Changing a nanobody against the RQC P-site tRNA stabilizing factor

Our target is the bacterial RQC P-site tRNA stabilizing factor: MRLDLFLKISRLIKRRTLAKEYCEKGLVKVNGEVGKPGKKVREGDIIELETPEGYRKVEILKIPSGNVSKKEASSLYRILEERRWLE

Our starting binder is this nanobody, numbered sequentially along its chain: QVQLQESGGGLVQPGGSLRLSCAASGFTSSRYWDSWVRQAPGEGREWVSSILWNSDIAYYADSVKGRFTIARDNVKNTLYLLMDSLKSDDTAVYYCARIIARVGEGSWGQGTQVTVSS

The two are predicted to dock like this:
């Protein structure tokens, strides 16, 4: 699955166009390297995401076949580290 | 260390406009987010808008998208928030913040009150 699509489906980033922008700006890493929007991700990959609201490091648990519910989206990954700028 | 000072708050009618300013003094050598955050009475802090160091690309909370515009003047070292179509729900103390990327430590202004009331 493309990185930008996974970020959207998992609701780590709300919109796919915004996910693509974050990747292009170097705000998303996959396994320690800056991830391009079209990078293929798989189960076990480590995503680091920096946003205006904070930082998250997650492990991909499941690659879905399509869109998922809001409740199911949070089950696609495990949070390894999280910081919020607002505290 | 950077110091931040907000200004431009006040009383405005619903549908009105305000421009907030945040003057920064000092220097930041790391990557950072310049942000606006607001806090309504009895509420937690709510992120409003941010812009990344060396970028013109702005990010907005859904609650303000299309109504608010963040801007930065690097020559004046000043951050702005242009607020249009103000609603009573926008009543809050507005803070600017400079947050060091990845670390999350940063500097905060003292806040400026915005009141939207008829």
């Amino acid at each position: 699955m493309r990185l930008d699509l996974f970020l959207k489906i998992s609701r780590l980033i709300k919109r796919r166009t915004l996910a693509k922008e974050y990747c292009e700006k170097g705000l998303v890493k996959v396994n320690g390297e800056v991830g391009k929007p079209g990078k293929k991700v798989r189960e076990g990959d480590i995503i680091e995401l920096e946003t205006p609201e904070g930082y998250r490091k997650v492990e991909i648990l499941k690659i879905p076949s399509g869109n998922v519910s809001k409740k199911e989206a949070s089950s696609l990954y495990r949070i390894l580290e999280e910081r919020r700028w607002l505290e | 260390q950077v110091q931040l000072q907000e200004s431009g708050g006040g009383l405005v009618q619903p549908g009105g406009s305000l421009r907030l300013s945040c003057a920064a003094s000092g220097f930041t050598s790391s990557r950072y987010w310049d942000s606006w955050v607001r806090q309504a009475p009895g509420e937690g802090r709510e992120w409003v808008s941010s812009i990344l160091w060396n970028s013109d690309i702005a990010y907005y909370a859904d609650s303000v998208k299309g109504r608010f515009t963040i801007a930065r003047d690097n020559v004046k070292n000043t951050l702005y928030l242009l607020m249009d179509s103000l609603k009573s729900d926008d009543t809050a103390v507005y803070y600017c913040a400079r947050i060091i990327a990845r670390v999350g430590e940063g500097s905060w202004g003292q806040g400026t009150q915005v009141t939207v009331s008829s």

The structures and the effect of every change are computed predictions, not measurements.

We begin with V103→L, in the binder's CDR3. Relative to the starting design, it makes the predicted interaction stronger. Valine only grazes target R83 and W85, leucine grazes just R83, and binder R102 loses a backbone hydrogen bond to target E50, so the contacts don't explain the gain. This candidate becomes the incumbent, the best design so far, on which we build.

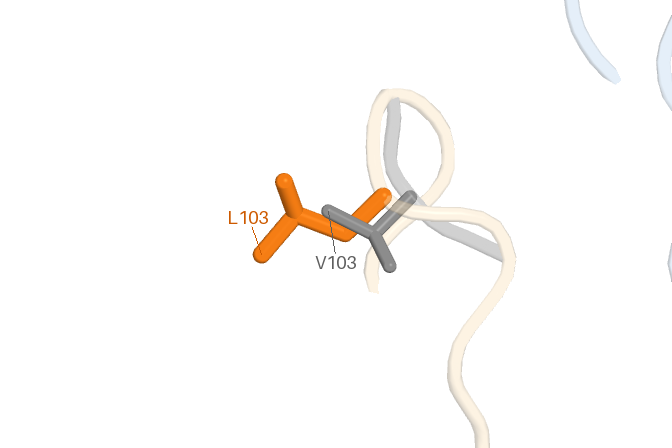
V103→L, with the old side chain gray and the new one orange; target residues, blue in these close-ups, are too distant to appear here. Only one of the repeated predictions is pictured each time, with dashes for its possible hydrogen bonds; the discussion ignores those that don't recur across predictions.

Carrying E105→W, also in CDR3, the nanobody is predicted to be a weaker binder than the incumbent. The glutamate has no steady partner on the target, yet with tryptophan the complex cannot be placed reliably. The contacts offer no reason, and we keep E105.

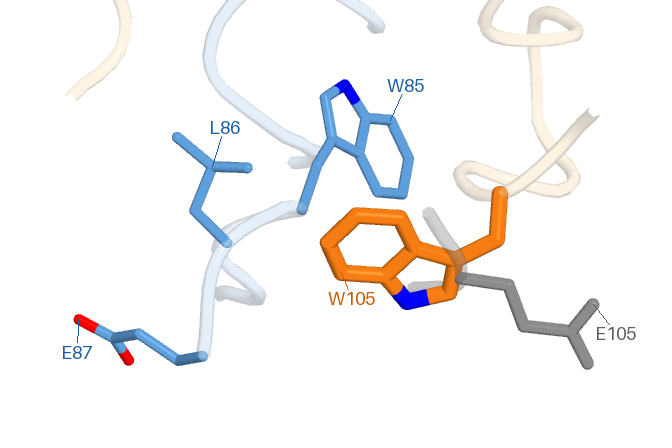
E105→W, with target W85, L86 and E87.

Now to CDR1. According to the prediction, the W33→F candidate binds worse than the incumbent. W33 rests against target L27, T51 and P52 and hydrogen-bonds to target E50. Phenylalanine is smaller and lacks the ring NH, which may matter in this background, though its position is too uncertain to tell.

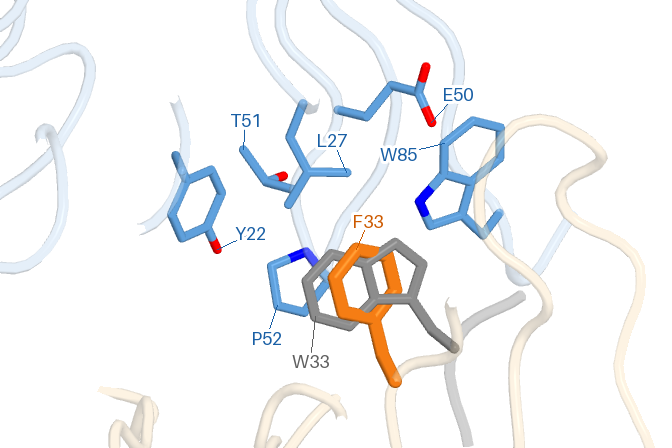
W33→F, with target L27, E50, T51 and P52.

A101→L, in CDR3, seems to leave predicted affinity intact. Both side chains lie against target E50. Nearby, hydrogen bonds are traded: binder W33 switches from target E50 to the T51 backbone, binder R102 regains its backbone bond to E50, and binder R31 lets go of the backbone of target K25. These shifts may cancel, and the change is not kept.

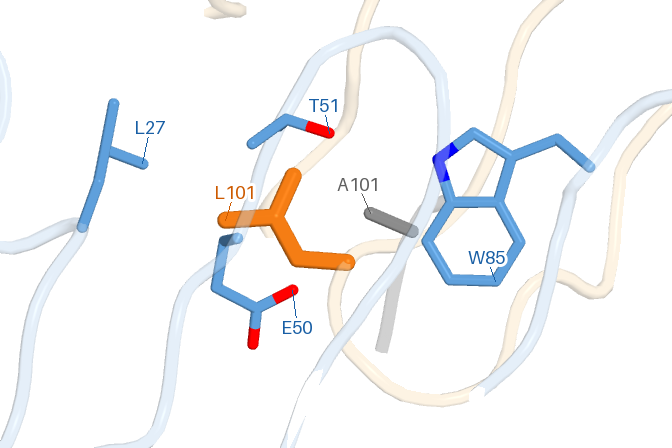
A101→L, with target L27, E50, T51 and W85.

In simulations of the complex, the W33→S candidate binds far less favorably than the incumbent. No dependable arrangement emerges. Serine can donate a hydrogen bond, but it is presumably much too small to cover target L27, T51 and P52 as the tryptophan does.

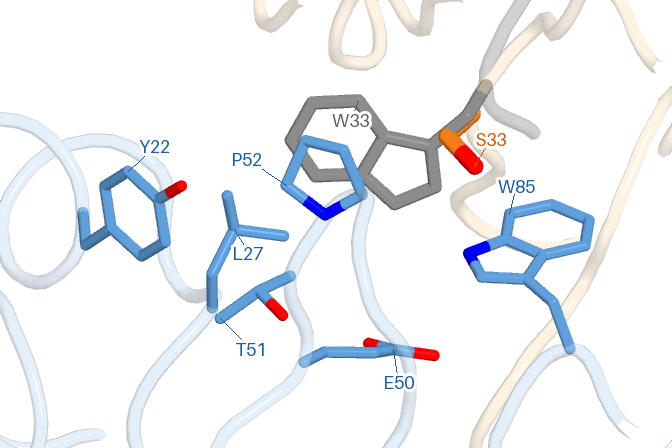
W33→S, with target L27, E50, T51 and P52.

Following W33→Q, the binder is expected to hold the target far less tightly. Glutamine offers more reach than serine and an NH of its own, yet the docking is again uncertain. This suggests that a polar group cannot stand in for a flat ring against target L27 and P52.

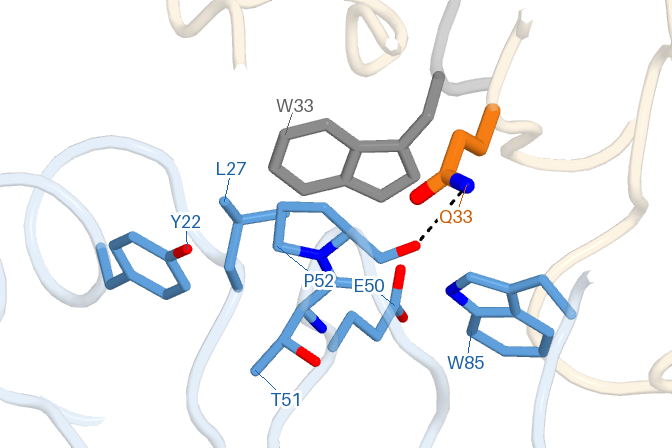
W33→Q, with target L27, E50, T51 and P52.

The next candidate combines S50→R and S55→G in CDR2 with L103→I in CDR3. Relative to the incumbent, they make the predicted interaction far weaker. Binder S50 sits against target P52, while S55 and L103 only brush target K25 and R83, respectively. A long, charged arginine may crowd the proline, but with three changes and no trustworthy structure, we cannot assign blame.

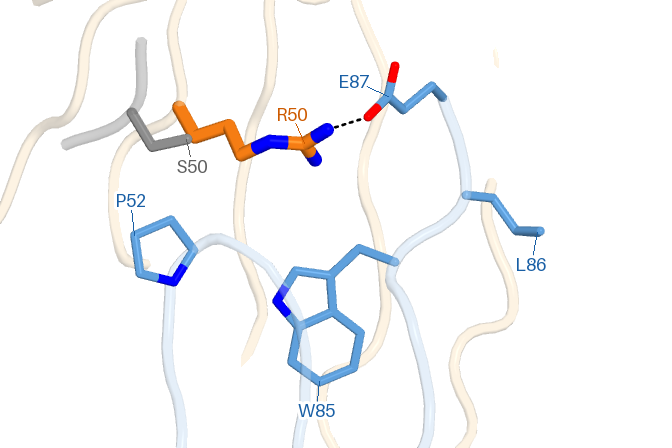
S50→R, with target P52, W85, L86 and E87.

Carrying I57→D, in CDR2, the nanobody is predicted to bind about as well as the incumbent. Isoleucine leans on target E21 and K25. Aspartate still touches K25 and forms a salt bridge with it, but also brings its negative charge near E21. Binder R31, meanwhile, trades its bond to the target K25 backbone for a salt bridge with target E50. Attraction and repulsion plausibly balance, and the incumbent stays.

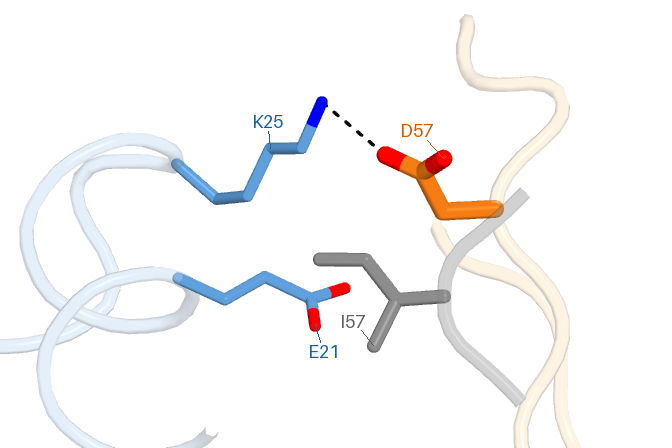
I57→D, with target E21 and K25.

According to the prediction, the candidate with G104→S, in CDR3, binds worse than the incumbent. Serine presses on target W85, which glycine only skims, but binder I57 loses touch with target K25. Perhaps the loop needs glycine's flexibility; an added contact need not be a net gain.

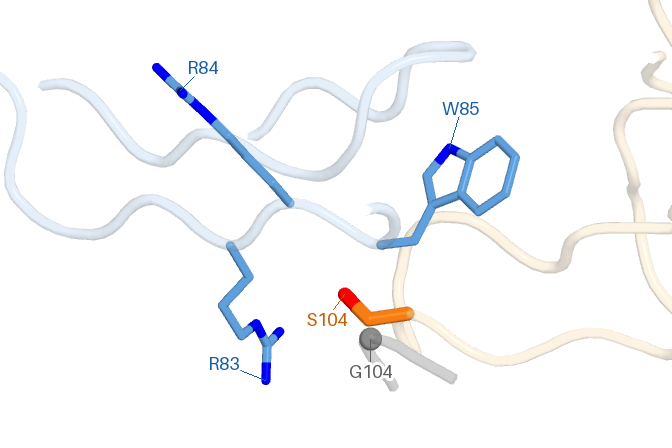
G104→S, with target R83, R84 and W85.

Changing all three loops, with W33→T, Y59→M and R102→Q, seems to diminish predicted affinity sharply. Besides the W33 ring, this removes the Y59 ring from target L18, Y22 and P52, and an arginine that pairs with target E48 and lies against target Y55. The new complex is unresolved, and any of these losses could contribute.

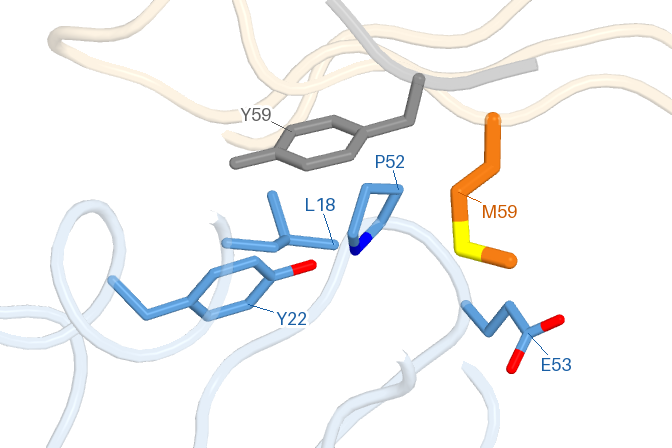
Y59→M, with target L18, Y22, P52 and E53.

In simulations, the candidate with I99→E, in CDR3, binds far less favorably than the incumbent. Isoleucine makes a hydrophobic contact with target W85, whereas the glutamate version finds no convincing fit. Burying a charge against that ring is probably costly.

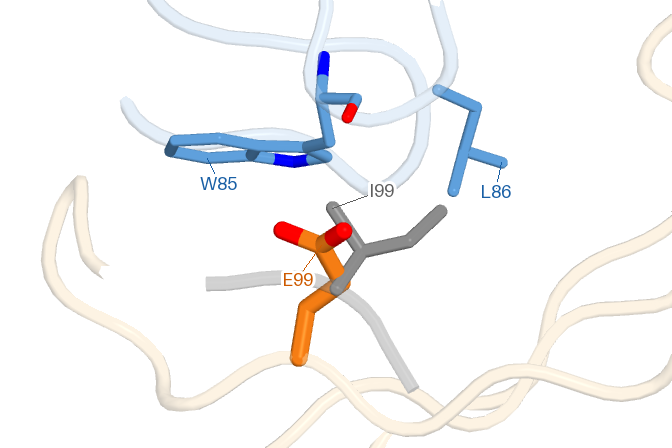
I99→E, with target W85 and L86.

Following S50→T, L52→F and D56→T, all in CDR2, the binder is expected to bind far less tightly. In the incumbent, S50 meets target P52, L52 meets target L27, and D56 has no lasting contact. Extra bulk at the first two may fit poorly, but the new geometry is unreliable and no change is tested alone.

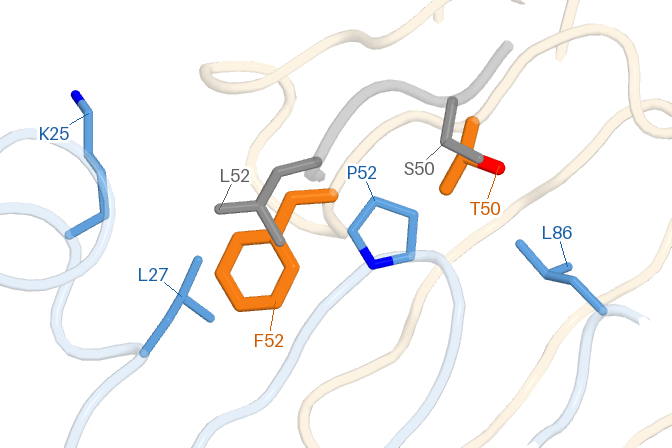
L52→F and S50→T, with target K25, L27, P52 and L86.

Now take R31→K, W33→F and I57→F together. Relative to the incumbent, they make the computed interaction weaker. Binder F33 covers target L27, E50, T51 and P52 without the tryptophan's hydrogen bond, and F57 reaches target L18, E21 and Y22. Binder K31 loses the arginine's bond to the target K25 backbone, and binder Y59 slips off L18. New contacts, from binder W53 to target L27 and binder R102 to target E50, apparently fail to compensate.

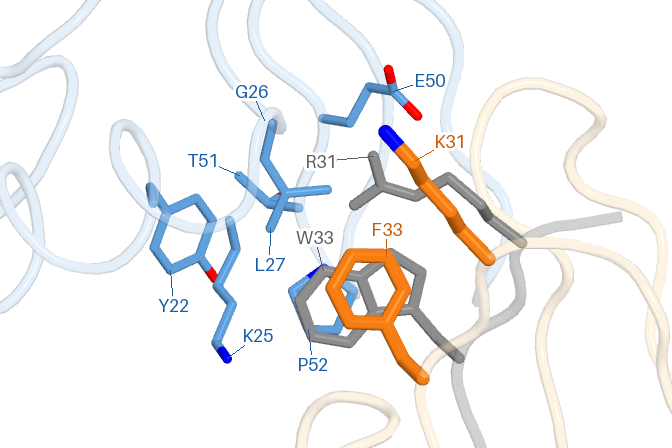
W33→F and R31→K, with target K25, G26, L27, E50 and P52.

Carrying I99→V, the nanobody is predicted to be much the same binder as the incumbent. Valine still rests on target W85, although binder R31 and I57 lose their contacts with target K25. A smaller hydrophobic side chain appears sufficient here, but brings no gain, so I99 stays.

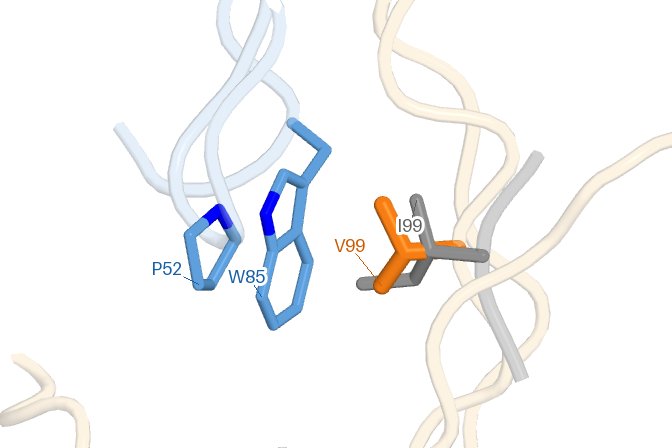
I99→V, with target P52 and W85.

According to the prediction, the candidate with W33→T alone binds far worse than the incumbent. As with serine and glutamine, no clear binding mode appears, probably because threonine cannot cover target L27, T51 and P52. This change could by itself account for the earlier loss alongside Y59→M and R102→Q.

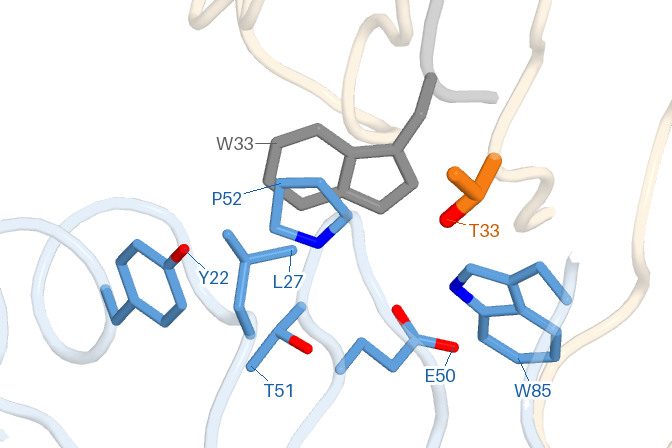
W33→T, with target L27, E50, T51 and P52.

The combination of W33→F, I57→F and Y59→R seems to enhance predicted affinity, and it becomes the incumbent. F33 keeps the packing against target L27, T51 and P52, without the hydrogen bond to E50. Where I57 touches target E21 and K25, F57 also spans L18, Y22 and L27. R59 stays against target L18 and P52 but leaves Y22. Binder L52 gains target K25, and binder R31 moves from that residue's backbone to target L27 and a salt bridge with E50. Both phenylalanines also appear in the weaker candidate with K31 and Y59, so their value seems to depend on those positions.

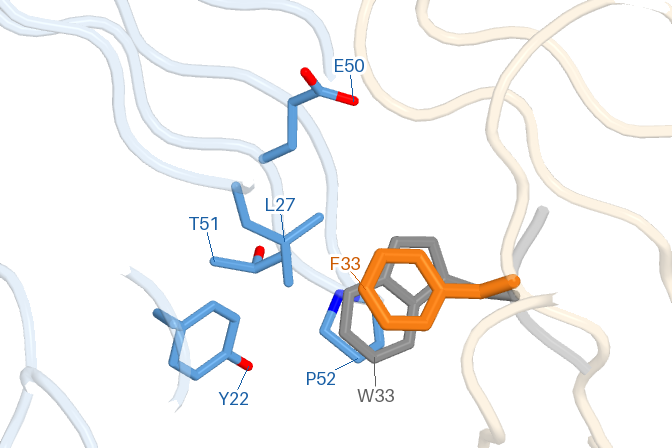
W33→F, with target Y22, L27, E50, T51 and P52.

In simulations, the candidate with the reversal F57→I binds far less favorably than the new incumbent. Without the ring across target L18, E21, Y22, K25 and L27, the binder has no well-defined placement. This isolates F57 as important alongside F33 and R59, probably because isoleucine cannot span that patch, and we keep it.

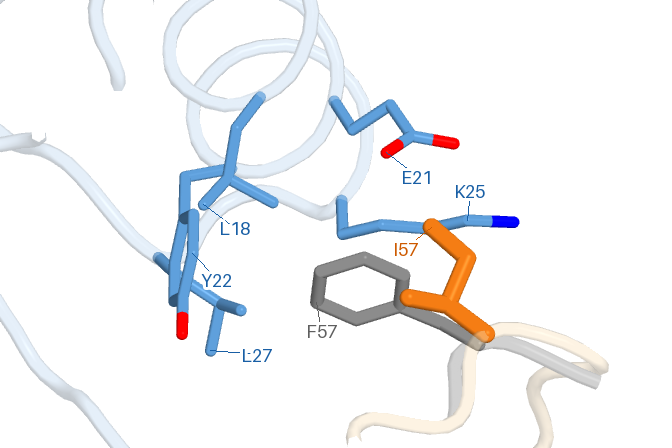
F57→I, laid onto the earlier design's pose, with target L18, E21, Y22, K25 and L27.

Following A101→L, now in this new background, the binder is expected to bind more tightly, and we adopt the change. Alanine touches target E50 and G54; leucine touches E50 and reaches the hydrophobic L27. Binder W47 gains target E53, R102 regains its backbone bond to target E50, and S35 loses target W85. Binder R31 leaves target L27 and E50 for the K25 backbone. Since the same change is neutral in the W33 background, the smaller F33 may leave room for leucine, although positions 57 and 59 differ too.

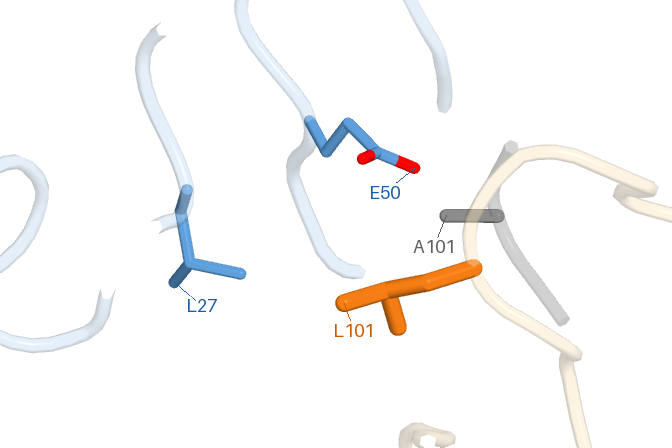
A101→L, with the old binder laid onto the new pose beside target L27 and E50.

That candidate is the best overall, carrying W33→F, I57→F, Y59→R, A101→L and V103→L. It is predicted to bind far better than the starting design, with moderate confidence in the modelled interface. Here is its sequence: QVQLQESGGGLVQPGGSLRLSCAASGFTSSRYFDSWVRQAPGEGREWVSSILWNSDFARYADSVKGRFTIARDNVKNTLYLLMDSLKSDDTAVYYCARIILRLGEGSWGQGTQVTVSS

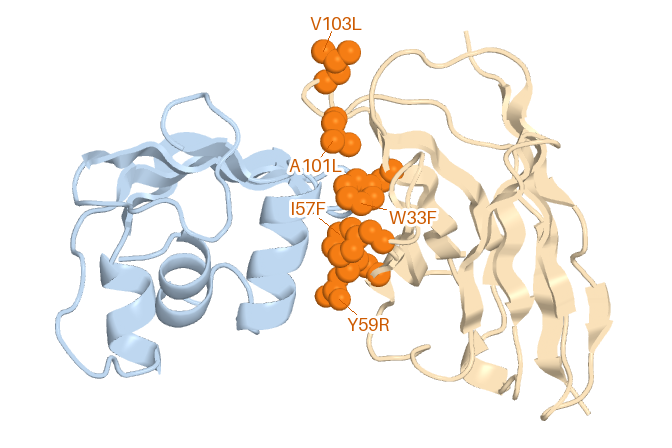
The final complex, with the target pale blue, the binder pale orange and the changed side chains as orange spheres.

So what does this target want? The predictions favor nonpolar cover over target L27 and P52 and the helical face bearing L18, E21, Y22 and K25. On the binder, that means an aromatic ring at 33 and phenylalanine at 57, with F33 and F57 succeeding in the company of R31 and R59. In that setting, leucine at 101 adds more. Target W85 suits isoleucine or valine at binder position 99, while the framework's V37, W47 and W108, never varied here, surround target L86. Leucine is also favored at binder position 103, for no evident reason.

The predictions argue against small or polar side chains at binder position 33, glutamate at 99, serine at 104 and tryptophan at 105, and less certainly against extra bulk at 50. They also favor judging neighbors together, since a change that is neutral or harmful in one background can belong to the best design in another.